# Variants of a minibinder against bone morphogenetic protein 3

The target is human bone morphogenetic protein 3, a secreted member of the TGF-β family. The site consists of β-strands rich in valine and leucine, together with a neighboring loop.

Target sequence: QWIEPRNCARRYLKVDFADIGWSEWIISPKSFDAYYCSGACQFPMPKSLKPSNHATIQSIVRAVGVVPGIPEPCCVPEKMSSLSILFFDENKNVVLKVYPNMTVESCACR

Starting binder, 84 residues: QASRFKSPSAQLAARVVERFLDAADNPGATVVTSEEEAEALKSAARAAKSGSGVEQWEYFISKAKERGKDSMVEFLESILETNQ

Modelled complex:
């Protein structure tokens, strides 16, 4: 059966620290929304896929077909945000650490 | 000092939350509490989890919201959700 590929977009992913075995040391949060990027960056790329100029050119060269083996641009995180995690260190002190790049806010074709 | 409503321990917890809020602007930042600061936070969190002092915990949440620190708001609210 013929199925059209899904366009590059942000997809939902919740990470539960218990599921990955980290809940022993993490006080909070118990889970967070990480999201991820997936989907096709097909020619012609609409503006909503936020292609870079490079990705636009790569997509055109692939569509024309004069150079074999050129892949589609990649669906990747564009904007990411941090997550504050509260945990115990080895001395039982409470630590807040702000981890960058934990949540995907938007995706783009690059 | 006759009109004070908060204990010295609660005042210390509040200062620690403000340090956390200030750090939350800076990805990669780390705030390590002293033993005394950690105990003050634990005392405030235990009170909230048992249903006592929820107003103080809601005060911390409102401070985080006022400063626009969404990551810290989510953290503080997760403490209250565990209480319910």
């Amino acid at each position: 059966q013929w199925i059209e590929p899904r366009n590059c977009a942000r997809r939902y992913l919740k990470v539960d620290f218990a599921d990955i075995g980290w809940s022993e040391w993490i006080i909070s949060p118990k889970s967070f929304d990480a999201y991820y990027c997936s989907g096709a960056c097909q020619f012609p790329m609409p503006k909503s896929l936020k292609p870079s100029n490079h990705a636009t050119i790569q997509s055109i060269v692939r569509a024309v077909g004069v150079v074999p083996g050129i892949p589609e641009p990649c669906c990747v995180p564009e904007k990411m945000s941090s997550l504050s995690i509260l945990f115990f260190d080895e001395n039982k002190n409470v630590v807040l650490k702000v981890y960058p790049n934990m949540t995907v806010e938007s995706c783009a074709c690059r | 000092q006759a009109s004070r409503f908060k204990s010295p321990s609660a005042q210390l917890a509040a200062r620690v939350v403000e340090r956390f809020l200030d750090a939350a602007d800076n990805p990669g930042a780390t705030v390590v509490t002293s033993e005394e600061e950690a105990e003050a936070l634990k005392s405030a969190a235990r009170a909230a989890k048992s249903g006592s002092g929820v107003e103080q915990w809601e005060y911390f949440i409102s401070k985080a919201k006022e400063r626009g620190k969404d990551s810290m708001v989510e953290f503080l609210e997760s403490i209250l959700e565990t209480n319910q």

All structures and binding outcomes here are computed, not measured.

The starting binder pairs with a target strand through backbone hydrogen bonds: binder Gly28 and Ala29 to target Val98, binder Val31 to target Leu96, and binder Thr33 to target Val94. Binder Phe20, on helix 1, rests against target Leu86 and Leu96, while binder Phe75, on helix 4, meets target Ser28 and Leu86.

Changes always refer to binder residues. Each variant is built on, and compared with, the baseline, meaning the best design so far.

## 1. Thr33→Phe/Ser34→Tyr/Phe75→Thr

Introduced together, Thr33→Phe/Ser34→Tyr/Phe75→Thr is predicted to impair binding. Binder position 33 loses the hydroxyl that bonds to the backbone of target Val94, and position 75 loses the ring lying against target Ser28 and Leu86. Either loss could matter, but the variant has no reliable docked structure to check.

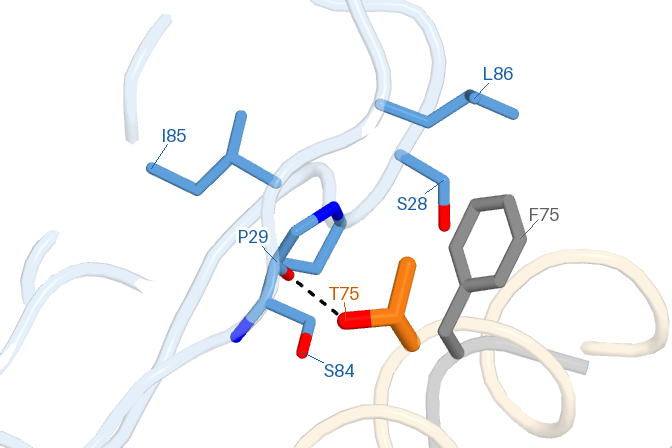
Phe75→Thr near target Ser28 and Leu86, with the old side chain gray, the new one orange and target residues blue. Here and below, any dashes link polar atoms that lie close in one sampled model; the text follows the consensus of the predictions, so the two can differ.

## 2. Glu35→Leu/Val54→Ser

The Glu35→Leu/Val54→Ser variant is modelled to engage the target less strongly than the baseline. Binder Glu35, on helix 2, only grazes target Asn93, and binder Val54, on helix 3, has no consistent target contact. The variant's placement is uncertain, and these contacts do not explain the decline.

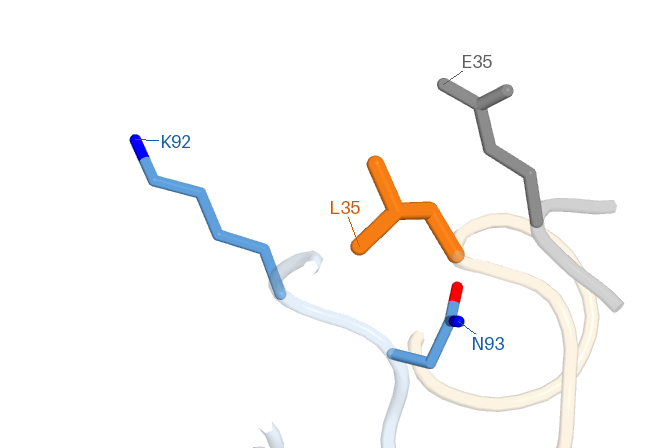
Glu35→Leu beside target Lys92 and Asn93.

## 3. Arg4→Lys/Phe20→Met/Ala38→Val

For Arg4→Lys/Phe20→Met/Ala38→Val, the prediction is a looser binder than the baseline. Of the binder residues replaced, only Phe20 makes substantial contact, with target Leu86 and Leu96. A flexible methionine may cover these leucines less well than a flat ring, although no dependable complex emerges to show it.

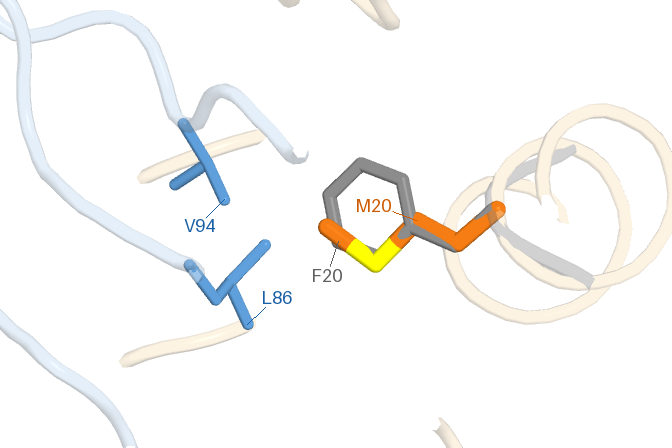
Phe20→Met with target Leu86 and Val94, the old binder overlaid on the new pose.

## 4. Phe20→Tyr/Gly28→Leu/Glu35→Gln

Phe20→Tyr/Gly28→Leu/Glu35→Gln is unfavorable for predicted binding. Tyrosine adds a polar hydroxyl to the ring facing the target's leucines, and leucine replaces the flexible glycine paired with target Val98. Both are plausible costs, but the binding arrangement is unresolved and they cannot be separated.

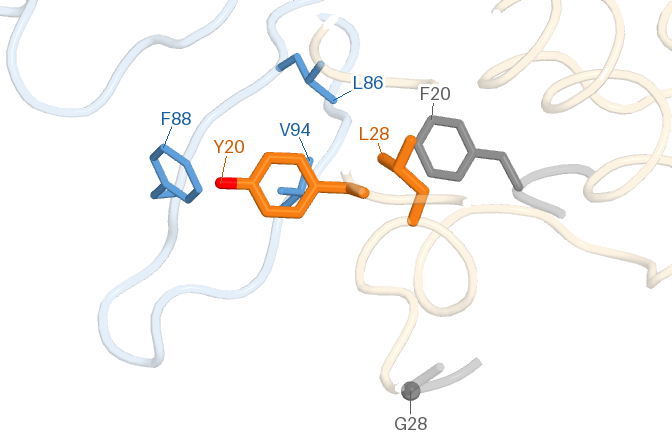
Phe20→Tyr/Gly28→Leu with target Leu86, Phe88 and Val94, the old binder overlaid on the new pose.

## 5. Ala23→Phe/Pro27→Tyr/Gly28→Tyr

In this binder, Ala23→Phe/Pro27→Tyr/Gly28→Tyr weakens computed binding. The original residues are compact and cluster around target Val98. Aromatic replacements may crowd this end of the strand pairing, though the variant cannot be placed with confidence.

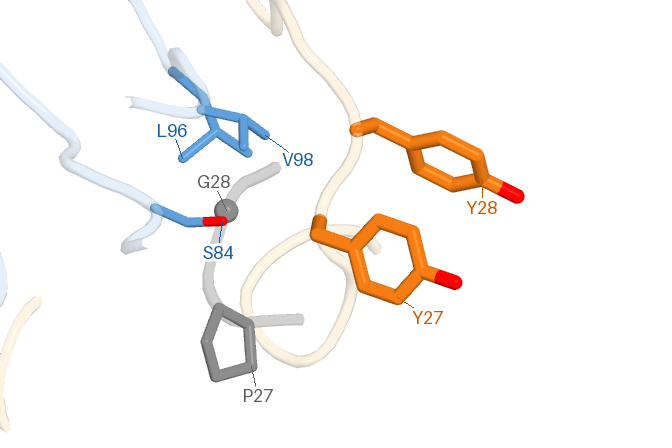
Pro27→Tyr/Gly28→Tyr with target Ser84, Leu96 and Val98, the old binder overlaid on the new pose.

## 6. Pro27→Glu/Gly28→Asp

The Pro27→Glu/Gly28→Asp variant is expected to engage the target about as strongly as the baseline. Binder Pro27 brushes target Ser82, Val98 and Pro100, and binder Gly28 bonds through backbone atoms that aspartate also has. The result suggests that glycine is not strictly required, but the new geometry is uncertain. Neither change is kept.

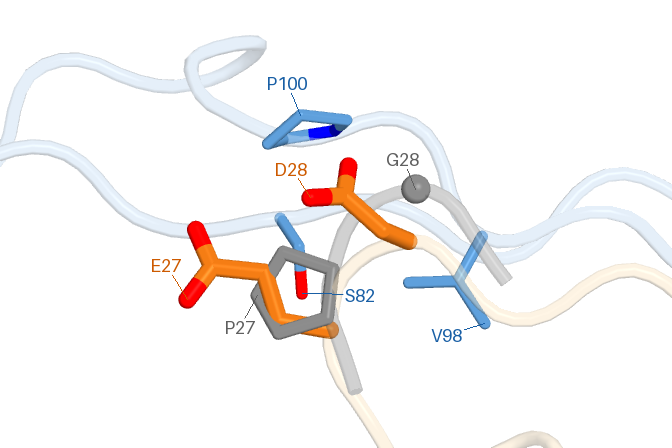
Pro27→Glu/Gly28→Asp near target Ser82, Val98 and Pro100.

## 7. Asn26→His/Lys42→Arg

For Asn26→His/Lys42→Arg, the prediction is a binder roughly on par with the baseline. Binder position 26 still skims target Val98. The longer arginine extends a glancing contact with target Lys92 to target Phe88 and Val94, and binder Thr30 settles against target Lys97. These contacts apparently add little, and the starting design remains the baseline.

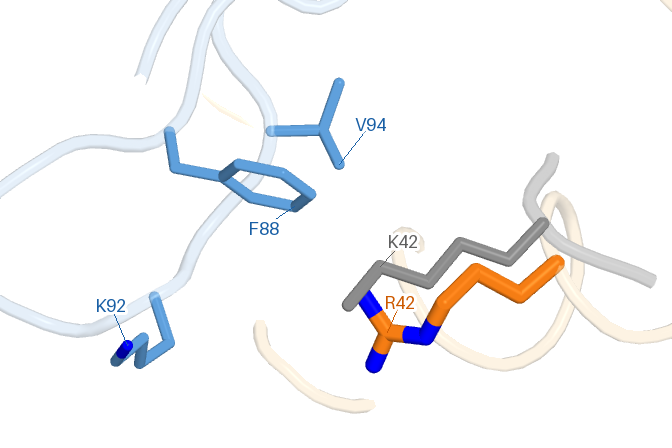
Lys42→Arg beside target Phe88, Lys92 and Val94.

## 8. Ala24→Met/Thr82→Arg/Asn83→Leu

Ala24→Met/Thr82→Arg/Asn83→Leu is strongly favorable for predicted binding. On binder helix 1, methionine reaches target Ser84 and Leu96 from a position where alanine hardly meets the surface. On helix 4, arginine replaces a threonine with no steady partner, lying against target Ile27 and hydrogen bonding to the backbone of target Glu24 and Ile26, despite the nearby positive charge of target Lys30. Binder Leu83 makes no consistent contact.

The longer side chains probably bridge gaps that the short ones leave open, although no single change can be credited. All three carry forward.

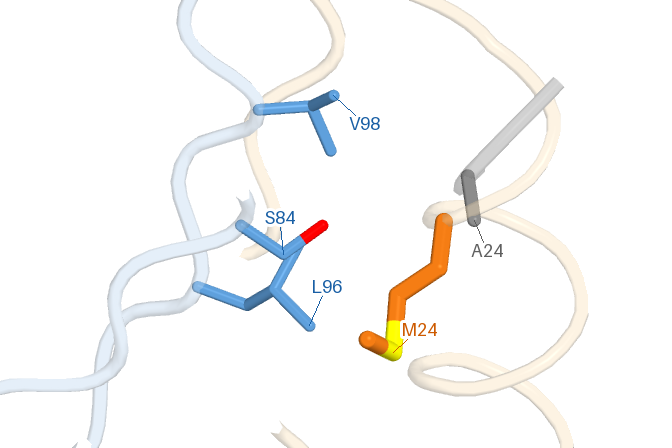
Ala24→Met with target Ser84, Leu96 and Val98.

## 9. Phe20→Asn/Val31→Arg/Ser71→Leu

Added to the new baseline, Phe20→Asn/Val31→Arg/Ser71→Leu severely impairs modelled binding. A small polar amide replaces the ring covering target Leu86, Val94 and Leu96, and a charge enters the paired strand. Binder position 71 also loses a hydroxyl that, in this baseline, bonds to the backbone of target Ser84. Lost hydrophobic cover is a likely contributor, but there is no trustworthy complex to inspect.

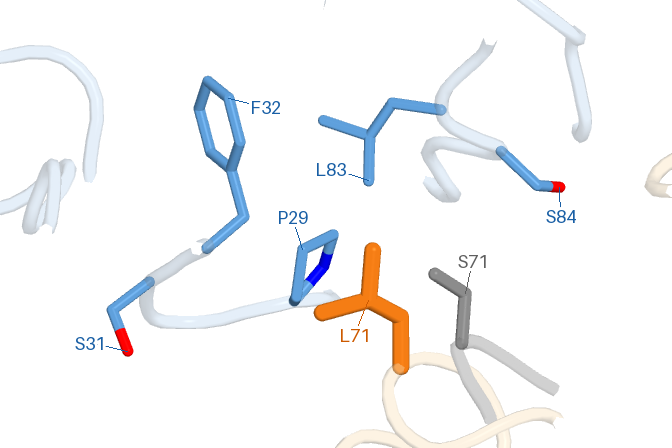
Ser71→Leu near target Pro29, Leu83 and Ser84.

## 10. Val31→Ser/Val32→Phe/Phe75→Val

The Val31→Ser/Val32→Phe/Phe75→Val variant is predicted to engage the target far less strongly than the baseline. The binder strand keeps its backbone bond to target Leu96 and its contact with target Val95. Binder Val75 meets target Ser28 and Leu86 but lacks the ring's reach to target Ile27 and Val94, while binder Met24 shifts from target Ser84 and Leu96 to Val98. This suggests that strand pairing cannot make up for disturbed side-chain packing.

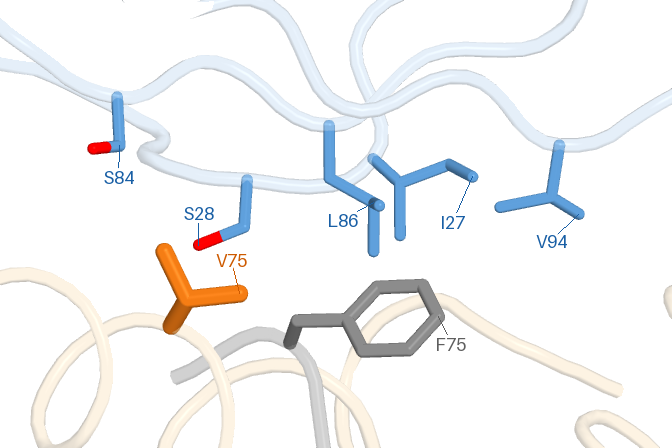
Phe75→Val among target Ile27, Ser28, Leu86 and Val94.

## 11. Phe75→Leu/Arg82→Tyr

For Phe75→Leu/Arg82→Tyr, the computed outcome is a much looser binder than the baseline. Leucine offers target Ile27, Leu86 and Val94 less surface, and tyrosine is unlikely to reproduce arginine's bonds to the target loop backbone. Binder helix 4 may lose its hold, although the variant's position is too uncertain to tell.

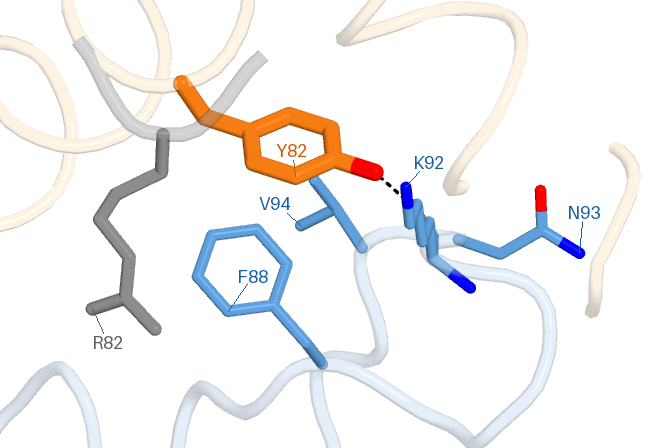
Arg82→Tyr with target Phe88, Lys92, Asn93 and Val94, the old binder overlaid on the new pose.

## 12. Asn26→Glu/Thr33→Leu/Phe75→Ile

Asn26→Glu/Thr33→Leu/Phe75→Ile is favorable for predicted binding. Binder Leu33 keeps the backbone pairing and packing with target Val94, so the threonine hydroxyl appears dispensable. Binder Glu26 stays at the fringe, near target Val98. Binder Ile75 sits against target Ser28 and Leu86, binder Ser78 gains a hydrogen bond to target Ser28, and binder Val32 reaches target Asn93.

These gains may outweigh the losses, which include binder Lys42's bond to target Lys92. Valine at position 75 has the same partners in variant 10, so those partners alone cannot explain the outcome. This variant becomes the baseline.

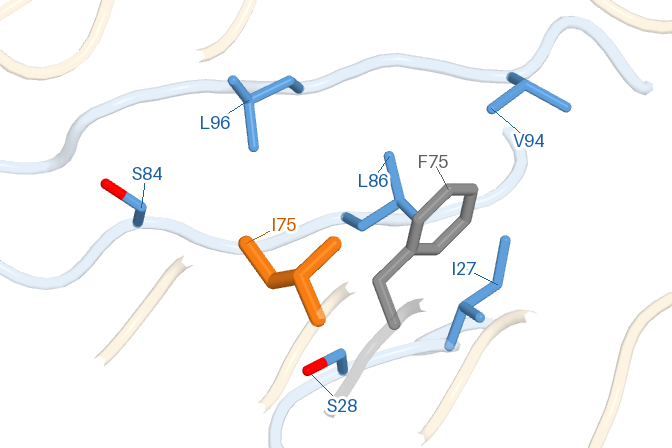
Phe75→Ile among target Ile27, Ser28, Leu86 and Val94.

## 13. Thr30→Trp/Ile75→Leu

Introducing Thr30→Trp/Ile75→Leu sharply reduces predicted binding. The tryptophan lies against target Lys97, while the leucine keeps target Leu86 but loses target Ser28. Binder Ser78 also loses its bond to that serine, and binder Glu74 leaves target Pro29. Leucine's different branching may unsettle helix 4 against the loop, but the bulky tryptophan could also be responsible.

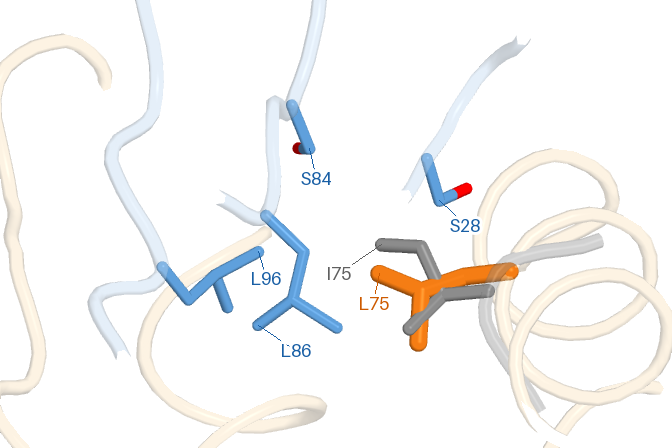
Ile75→Leu with target Ser28, Ser84, Leu86 and Leu96.

## 14. Ser71→Glu/Ser78→Asn

The Ser71→Glu/Ser78→Asn variant is modelled to engage the target more strongly than the baseline. Binder Ser71 has no stable contact in this baseline, whereas glutamate hydrogen bonds to both the backbone and side chain of target Ser84. Asparagine preserves the bond to target Ser28 and adds contact with target Lys30. Longer polar side chains seem to suit the distance between helix 4 and these polar groups. Both changes carry forward.

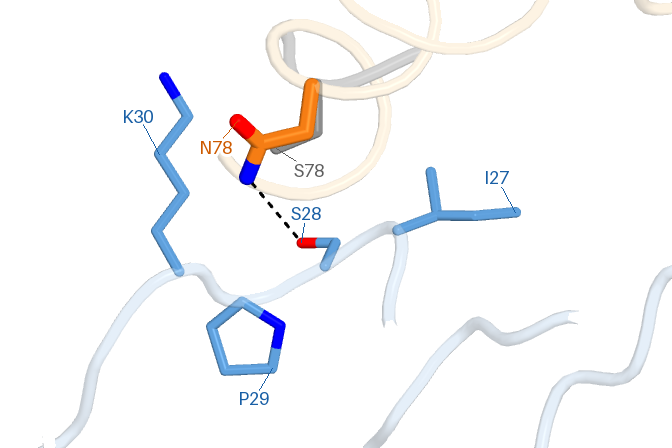
Ser78→Asn beside target Ile27, Ser28, Pro29 and Lys30.

## 15. Met24→Thr/Leu33→Ile/Arg82→Val

Met24→Thr/Leu33→Ile/Arg82→Val is strongly unfavorable for computed binding. Isoleucine preserves the contacts with target Val94, but threonine gives up methionine's close fit against target Ser84 and Leu96. Valine still meets target Ile27, yet cannot form arginine's bonds to the backbone of target Ser23, Ile26 and Ile27. Binder Glu81 also loses its salt bridge with target Lys30, and binder Glu71 its bond to the target Ser84 backbone. As in variant 8, reach at binder position 24, 82 or both appears to matter.

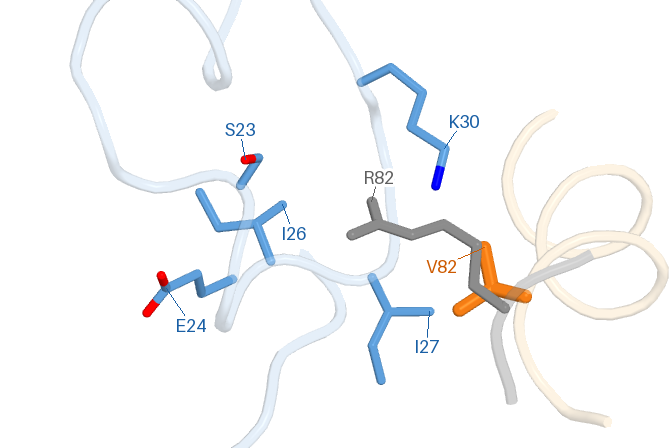
Arg82→Val near target Ser23, Glu24, Ile26, Ile27 and Lys30.

## The best design and what the target favors

Variant 14 is the best overall, with far better predicted binding than the start. It carries Ala24→Met/Asn26→Glu/Thr33→Leu/Ser71→Glu/Phe75→Ile/Ser78→Asn/Thr82→Arg/Asn83→Leu.

Final binder: QASRFKSPSAQLAARVVERFLDAMDEPGATVVLSEEEAEALKSAARAAKSGSGVEQWEYFISKAKERGKDEMVEILENILERLQ

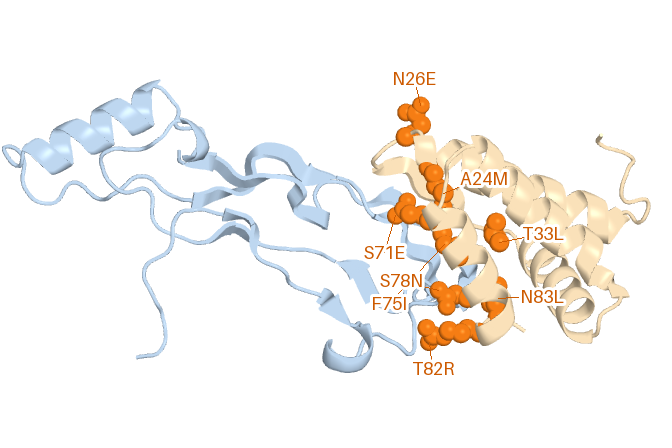
The final complex, with the target pale blue, the binder pale orange and side chains that differ from the start as orange spheres.

The predictions favor a binder whose residues 28 to 33 pair their backbone with target Val94, Leu96 and Val98. Beside that strand, they favor large hydrophobic side chains, with binder Phe20 and Met24 covering target Leu86, Leu96 and Ser84.

Along binder helix 4, they favor isoleucine at 75 against target Ser28 and at 79 against target Leu86, surrounded by polar side chains long enough to reach partners. Binder Glu71 bonds to target Ser84, binder Asn78 to target Ser28, binder Glu81 to target Lys30, and binder Arg82 to the target loop backbone.

Because the changes come in groups, preferences at single positions remain inferences. With that limit, the predictions argue against replacing binder Phe20 or Val31, placing bulky residues around position 28, shortening Met24, removing Arg82, or using threonine, valine or leucine at position 75.